Designing a minibinder against nucleoside 2-deoxyribosyltransferase

The target is nucleoside 2-deoxyribosyltransferase, with this sequence: MKIYVVSSWKNVSMVRSLTDYLRRNGHEVDDFTDDSRGRYVFHWSEVGDIQELDAINFLKDRRAQRAFEEDKKWIDWADAVILVLPAGRSAHLEAGYAKGKGKLLVILGEFPKGEFDVMYGFADLLTRDHEEVKRFLKPMCIGLSVCGGGCDSCPAN

The starting binder is: GSRKTLAEQEANFLRVFEEFVKKHPELSEKDKKELLKKAKRYAFRGGAQQGLDDVLTATDKNFEDIIAFAYQEWKKEKAAQ

Structure prediction before any mutation:
């Protein structure tokens, strides 16, 4: 399965661990912490005084447009999107877009009390458990469900 | 945590970076410049993964984690040369 991971650089260790876990289970993962894709990146300090900018003017900047197009391209590529909380507004918009495009949406996080949104109802899975993410995204084995054959016998190992 | 300005966060990031490199005396001045550039591009990267709010609310611990990650990635790149 092609998986897009969206989160924050605040979660870099968790995201990399999740990516490694999913790749070992046969998934192709777009991981924003993995520079091997050569994805376009700009730096906020290159934009100048961001306190004097607004969204309308900033989105005219070629760097903003390119960053948007690159992120959208990789969302469109995916079969499933994993939103790893905590994450910002941009990550939540990407999750909503992905669900609207008919992709599977998983929201993985700690889910502390008082930190939620009713729009998390878009998710096909809400969980704290990385193992539950793996089980949910694992391709179903199509075969006879007799005693000797477990789901662990999928061709992907 | 409270939102800070970009200038405050860049100063906080640099302070945390300097504490990190003190623990790594084997790094040359060239190595430190390369590592700083790499880590700073992660911590202040634009886009969905590091939106403006994420940058302006990042803690010292968040910066420590990003710098440690950048260091591991930088070491892998050096070993592959």
């Amino acid at each position: 399965m092609k998986i897009y991971v969206v989160s924050s650089w605040k979660n870099v260790s968790m995201v990399r661990s999740l990516t490694d876990y999913l790749r070992r289970n046969g998934h192709e993962v777009d991981d924003f912490t993995d520079d091997s894709r050569g994805r376009y990146v700009f730096h906020w300090s290159e934009v100048g005084d961001i306190q004097e900018l607004d969204a309308i003017n900033f989105l005219k900047d070629r760097r903003a447009q390119r960053a948007f197009e690159e992120d959208k391209k990789w969302i469109d590529w995916a079969d499933a999107v994993i939103l790893v909380l905590p994450a910002g507004r941009s990550a939540h918009l990407e999750a909503g877009y992905a669900k609207g495009k008919g992709k599977l949406l998983v929201i993985l996080g700690e889910f502390p009390k008082g930190e939620f949104d009713v729009m998390y109802g878009f998710a096909d899975l809400l969980t704290r458990d990385h193992e539950e993410v793996k089980r949910f995204l694992k391709p179903m084995c199509i075969g006879l469900s007799v005693c000797g054959g477990g789901c662990d016998s999928c061709p992907a190992n | 945590g409270s939102r800070k300005t970009l200038a405050e966060q860049e100063a906080n990031f640099l302070r945390v970076f300097e504490e990190f490199v003190k623990k790594h005396p084997e790094l040359s001045e060239k190595d430190k410049k390369e590592l700083l550039k790499k880590a700073k591009r992660y911590a202040f990267r634009g886009g969905a993964q590091q939106g403006l709010d994420d940058v302006l609310t990042a803690t010292d611990k968040n910066f420590e984690d990003i710098i440690a990650f950048a260091y591991q990635e930088w070491k892998k790149e050096k070993a592959a040369q």

Every structure and binding effect described here is computed, not measured.

What happens when the starting binder, our first template, takes E10F and Q50R? Predicted binding is about the same, so the template stays. The binder's Phe10 finds no lasting contact, while its Arg50 does what glutamine did, resting against the target's Trp9 and hydrogen-bonding through its backbone to the target's Trp44.

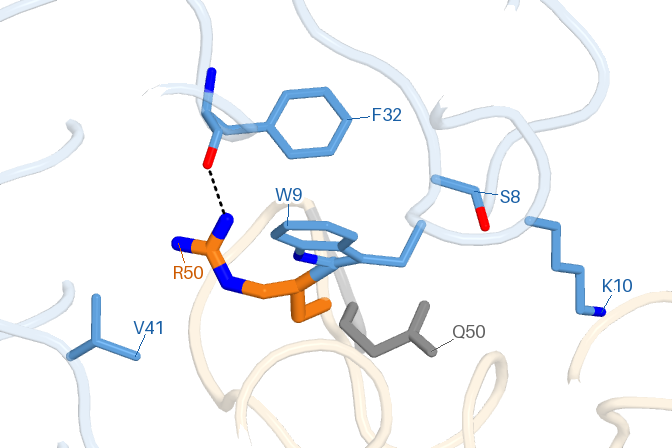
Q50R beside the target's Trp9, Phe32 and Val41, with the old side chain gray, the new one orange and target residues blue. Only one of the repeated predictions is pictured each time, with dashes for its possible hydrogen bonds; the description keeps to bonds found in a majority of the models.

How does the binder fare with L52F and I66R? The pair is predicted to be tolerated, without gain, and is not kept. The binder's Phe52 covers the target's Trp44 and Ile50 just as leucine did. Its Arg66 stays against the target's Trp9 and adds a hydrogen bond to that residue's backbone, but a few contacts elsewhere fade.

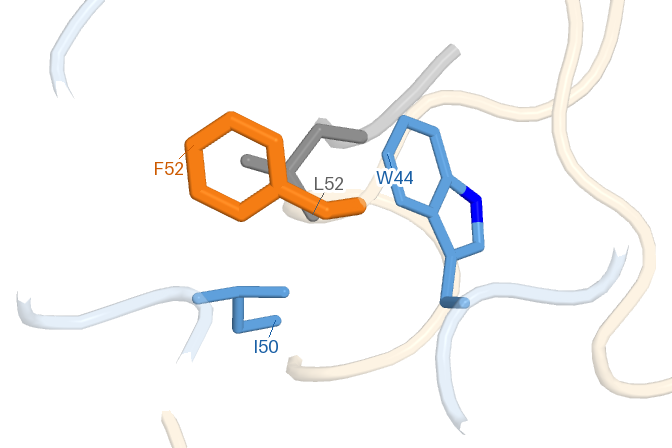
L52F with the target's Trp44 and Ile50.

What about F44M and R45S? This design outperforms the template in silico and replaces it. Both positions actually lose contacts: the binder's Phe44 had a backbone hydrogen bond to the target's Trp44, and its Arg45 lay against the target's Trp9 and Val41, whereas methionine and serine only graze the surface. But Arg45 also sat near the target's positive Arg39. Relief of that repulsion may explain the gain, though the swaps are not tested separately.

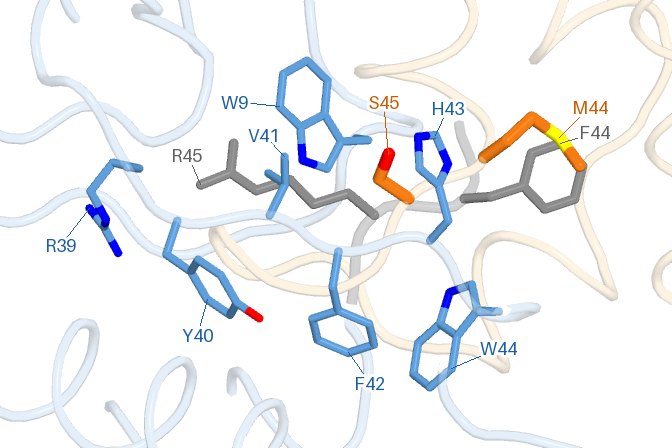
R45S and F44M with the target's Trp9 and the stretch from Arg39 to Trp44.

Where do M44Q, I66L and F69L take this new template? They are predicted to bind worse and are dropped. The binder's Gln44 gains hydrogen bonds to the target's His43 and Trp44, and its Leu66 meets the target's Trp9. However, Phe69 on the binder's fourth helix spanned the target's Trp9, Val12 and Arg16, and leucine reaches only Val12. Losing that broad ring may outweigh the additions.

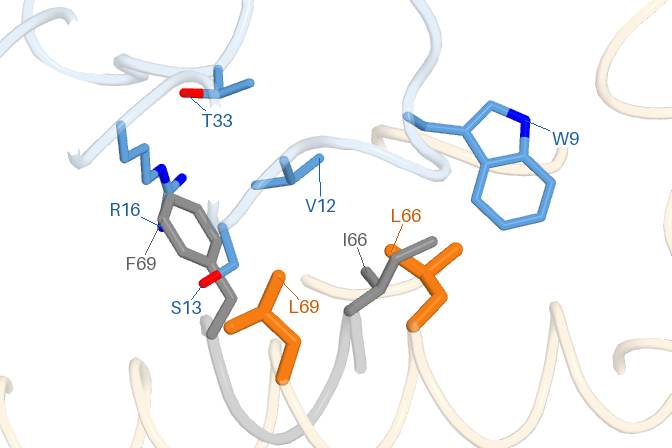
F69L and I66L near the target's Trp9, Val12 and Arg16.

What do A48F and L52Q do? They come out level by the score, and the template stands. In the binder's central loop, Phe48 trades alanine's backbone hydrogen bonds to the target's Trp9 and Tyr40 for nonpolar contact with its Phe32 and Val41. The binder's Gln52 still leans on the target's Trp44, so a polar side chain can apparently serve there.

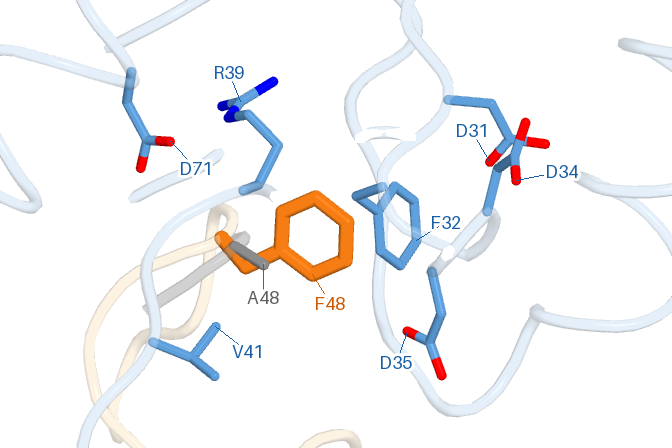
A48F with the target's Phe32, Val41 and neighboring residues.

And if the swaps are Q50M and L52A? The design underperforms in silico and is set aside. The binder's residue 50 leaves the target's Trp9 for Val41, while its Ala52 is too short to do more than brush the target's Trp44. Reduced cover on both tryptophans is a plausible cause.

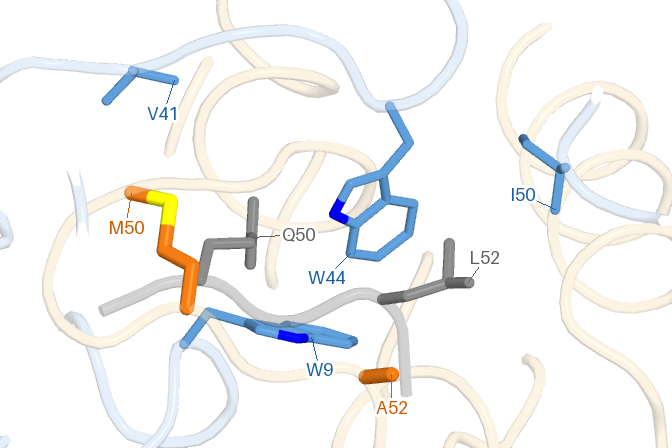
Q50M and L52A with the target's Trp9, Val41, Trp44 and Ile50.

What follows from Y42A, D54K and I66L? Together they are predicted to destabilize the complex, so none is kept. All three new side chains touch the target's Trp9, but the binder's Ala42 cannot make the hydrogen bond that tyrosine offered the target's Asp35. The binder's Thr57 and Asn62 also lose hold of the target's Lys10, perhaps because Lys54 brings another positive charge nearby.

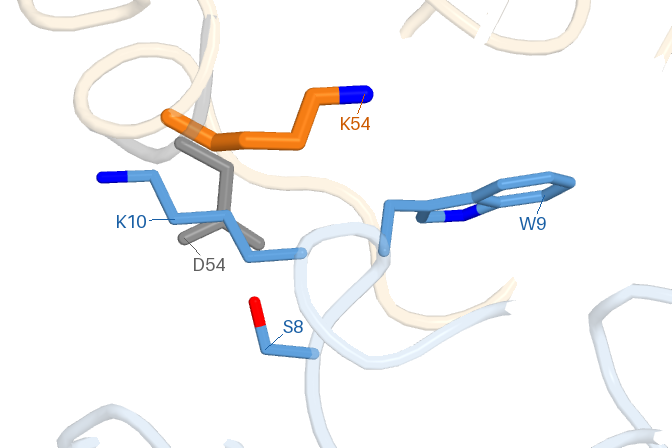
D54K beside the target's Ser8, Trp9 and Lys10.

How do K38R, S45Q and F69S compare with the template? They are inferior by the score and go no further. The binder's Arg38 fails to keep lysine's salt bridge to the target's Asp35, although its Gln45 settles against the target's Val41 and Phe42. Its Ser69 hydrogen-bonds to the target's Arg16 but gives up Trp9. Either lost contact could be responsible.

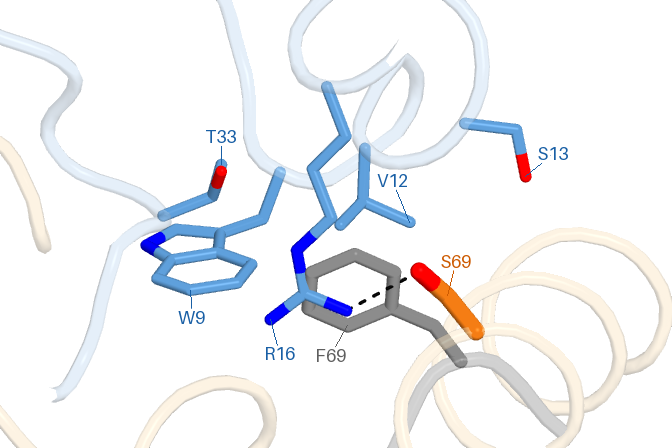
F69S near the target's Trp9, Val12 and Arg16.

What comes of G51A, D54E and F69D? This combination is predicted to be damaging, and the template is unchanged. The binder's Ala51 makes little contact, like the glycine before it, and its longer Glu54 hydrogen-bonds to the target's Ser8 and Trp9. Yet its Asp69 retains only the target's Val12, the whole binder shifts, and its Tyr42 loses the bond to the target's Asp35. New hydrogen bonds seem not to repay those losses.

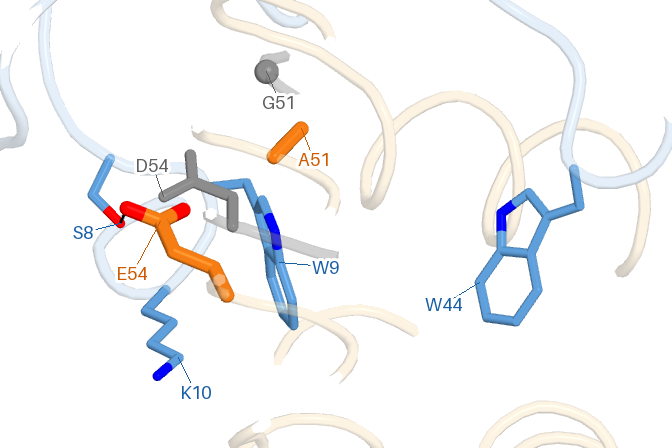
D54E and G51A with the target's Ser8, Trp9, Lys10 and Trp44.

What is the effect of L52H and F69I? Predicted binding is worse, and both are discarded. The binder's His52 keeps leucine's contact with the target's Trp44, but the binder shifts, its Ile69 lands on the target's Lys10, and its Lys38 and Tyr42 let go of the target's Asp35. Each replacement of Phe69 has come in a poorer design, which suggests the ring helps seat the binder, though other swaps always accompanied it.

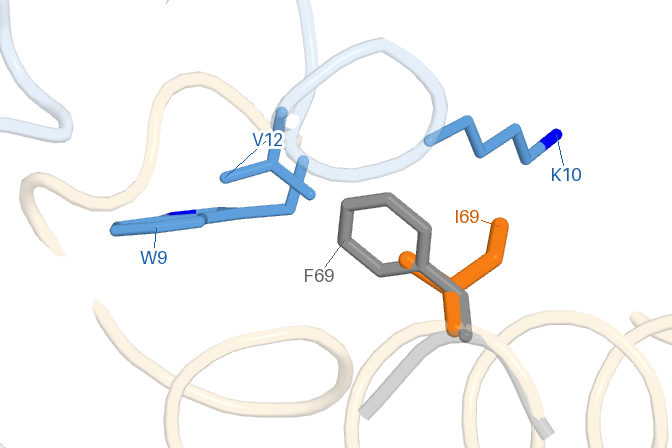
F69I with the target's Trp9, Lys10 and Val12, the old binder laid onto the new pose.

What does a step with G46P and D65E bring? It underperforms in silico and is not adopted. The binder's Gly46 made a backbone hydrogen bond with the target's Phe42. Proline touches the target's Phe42, His43 and Trp44, but it has no backbone NH to donate and stiffens the loop, which may be the cost. The binder's residue 65 remains peripheral.

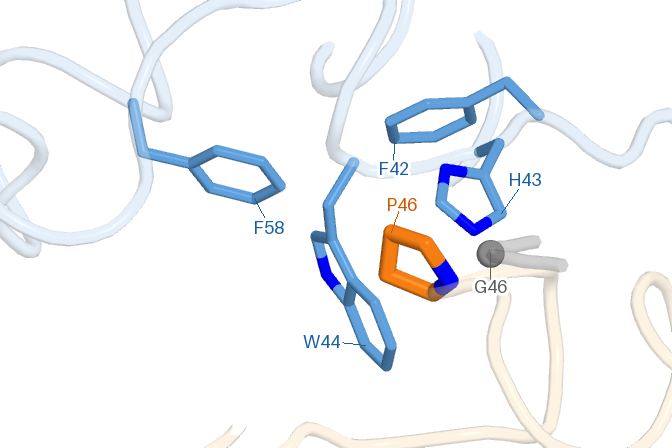
G46P with the target's Phe42, His43, Trp44 and Phe58.

How about L52F, N62Q and K76L together? The result is far inferior by the score, and the template holds. Previously the binder's Leu52 met the target's Trp44, its Asn62 met Lys10, and its Lys76 sat near the like-charged Arg16. The variant cannot be placed reliably on the target, so contacts offer no explanation. L52F was tolerated earlier, which casts some suspicion on its companions.

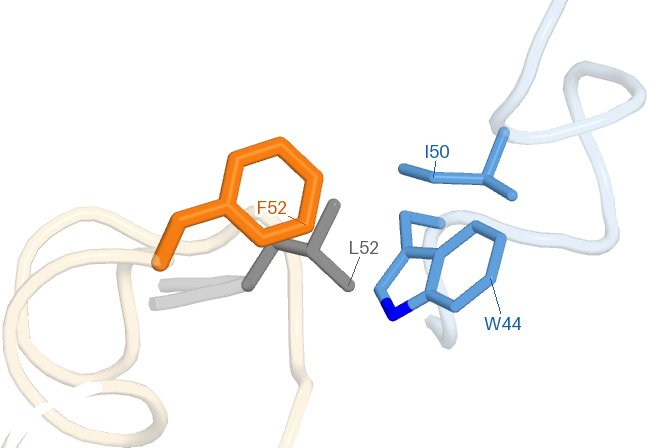
L52F shown with the target's Trp44 and Ile50.

What changes with D53E and T57S? The pair is predicted to be roughly neutral and is not carried forward. The binder's Glu53 reaches the target's Arg89 for a salt bridge and a bond to its backbone, where aspartate had no persistent contact in this template. The binder's Ser57 preserves threonine's hydrogen bond to the target's Lys10. An added salt bridge need not pay, possibly because water competes for both charges.

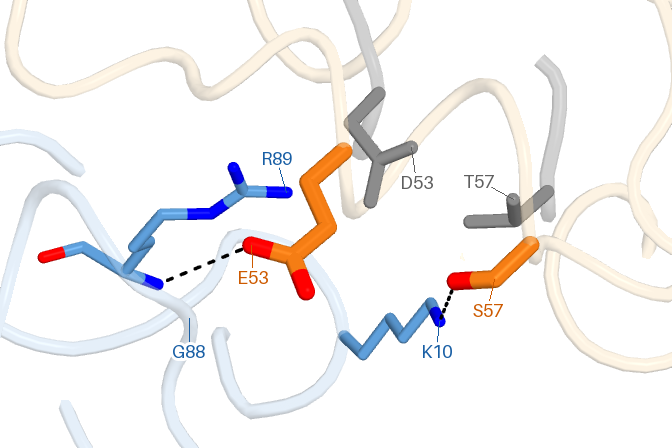
D53E and T57S with the target's Lys10, Gly88 and Arg89.

What should we expect from M44F, A58F and Q72E? They are predicted to stabilize the complex, and this becomes the template. The binder's Ala58 scarcely reached the target's Lys10, whereas Phe58 lies against both Lys10 and Trp9. An aromatic ring suits an indole and the hydrocarbon stem of a lysine, making this the likeliest contributor, though it is not isolated. The binder's restored Phe44 only skims the target, and its residue 72 makes no regular contact either way.

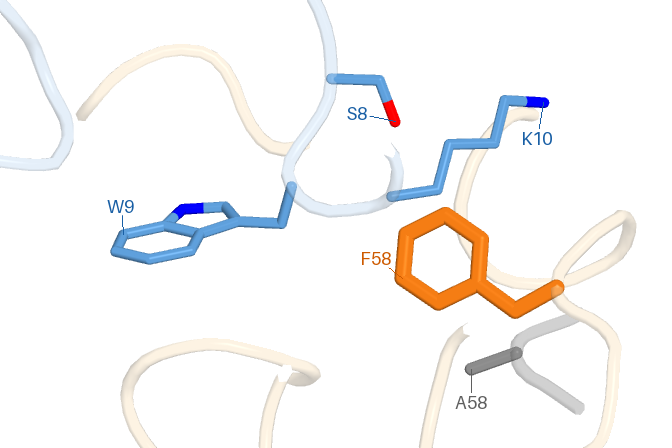
A58F beside the target's Ser8, Trp9 and Lys10.

How does this template respond to V55L and I66F? It is predicted to bind much worse, so neither swap stays. The binder's Leu55 keeps valine's contact with the target's Trp44, and its Phe66 adds the target's Val12 to Trp9. Meanwhile the binder's Phe58 and Phe69 both lose that Trp9, as though the extra ring crowds out its neighbors.

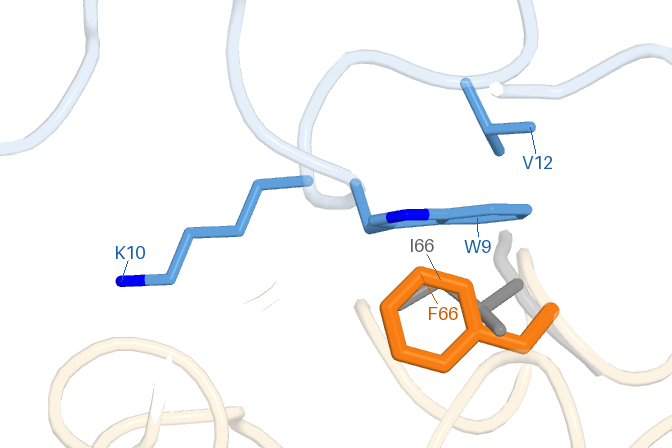
I66F with the target's Trp9, Lys10 and Val12.

What happens with D54P and I66Y? They are predicted to be severely damaging and are left behind. In the template, the binder's Asp54 hydrogen-bonds to the target's Ser8 and pairs with its Lys10, while the binder's Ile66 touches Trp9. The variant has no trustworthy bound arrangement to inspect. Proline removes the charge and may distort the third helix, and tyrosine may crowd position 66, but both are conjectures.

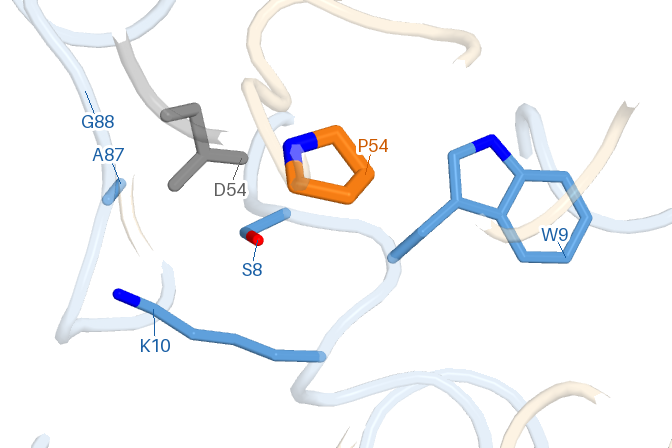
D54P near the target's Ser8, Trp9 and Lys10, the variant laid onto the earlier design's pose.

Where do T57V and N62G lead? The design underperforms by a wide margin in silico, leaving the template in place. The binder's Val57 resembles threonine but lacks the hydroxyl that bonded to the target's Lys10, and its Gly62 has no side chain to lay against that lysine. The binder's Phe58 also slips off the target's Trp9. Loosening the grip around Lys10 probably accounts for much of the drop.

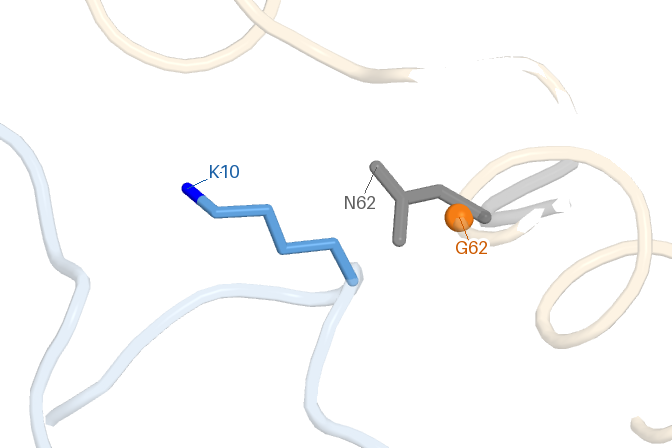
N62G beside the target's Lys10.

What do Y42L and L52F yield? Predicted binding is far worse, and the pair is dropped. The binder's Phe52 covers the target's Trp44 and Ile50, as it did when tolerated. The binder's Leu42 keeps the target's Trp9 but loses tyrosine's contact and hydrogen bond with Asp35, and the salt bridge from the binder's Lys38 goes too. As with Y42A, this points to the hold on Asp35.

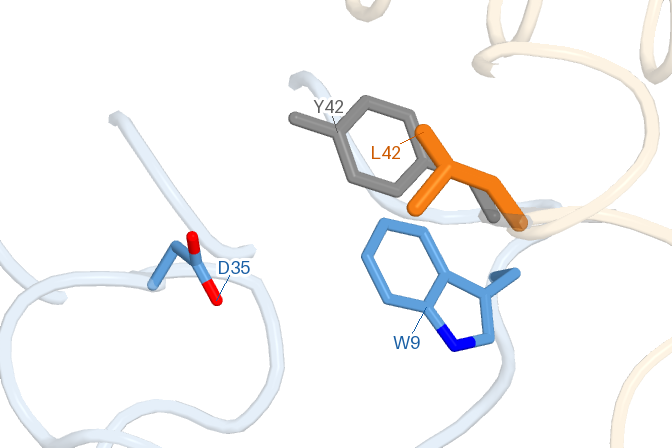
Y42L with the target's Trp9 and Asp35.

And what of Q49N and N62H? They are predicted to be advantageous and become the new template. The binder's shorter Asn49 keeps glutamine's hydrogen bonds to the target's Tyr4 and the Val5 backbone, along with contact to Val6 and Phe32. It gives up a bond to the target's Ser7, but the binder's backbone at 48 and 49 now bonds to the target's Asp71. The binder's His62 rests on the target's Lys10, as asparagine did. A better seated loop may be the reason, although the two swaps cannot be separated.

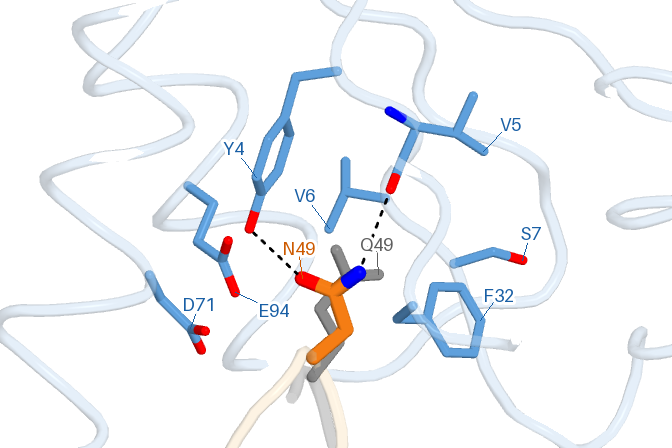
Q49N with the target's Tyr4, Val5, Val6, Ser7, Phe32 and Asp71.

That design is the best overall and is predicted to bind far better than the start, with a confidently modelled interface. It carries R45S, Q49N, A58F, N62H and Q72E, with position 44 back at phenylalanine: GSRKTLAEQEANFLRVFEEFVKKHPELSEKDKKELLKKAKRYAFSGGANQGLDDVLTFTDKHFEDIIAFAYEEWKKEKAAQ

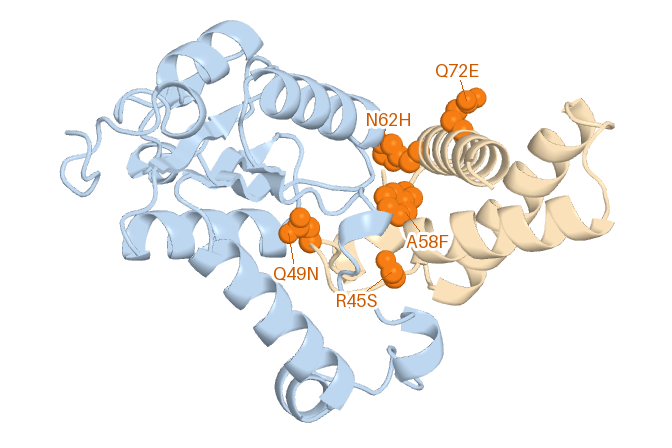
The whole final complex, with the target pale blue, the binder pale orange and side chains that differ from the start as orange spheres.

So what does this target want? The predictions favor surrounding its Trp9 with the binder's Tyr42, Gln50, Phe58, Ile66 and Phe69. Tyr42 also supplies a hydroxyl to the target's Asp35, supported by salt bridges from the binder's Lys38 and Arg41. Near the target's Lys10, they favor a hydroxyl at binder position 57, aspartate at 54, and histidine or asparagine at 62. The target's Trp44 is covered by the binder's Leu6, Leu52 and Val55, with some latitude at 52. In the binder's loop, the favored pattern is a small Ser45, a flexible Gly46 and an amide at 49 that reaches the target's Tyr4.

The predictions argue against a positive charge at binder position 45, proline at 46 or 54, an aromatic ring at 66, alanine at 52, and removing the rings at 42 or 69. Because every step combines swaps, these are inferences, but across them the modelled complex gains little from extra contacts that come at the expense of the hold on the target's Trp9, Lys10 and Asp35.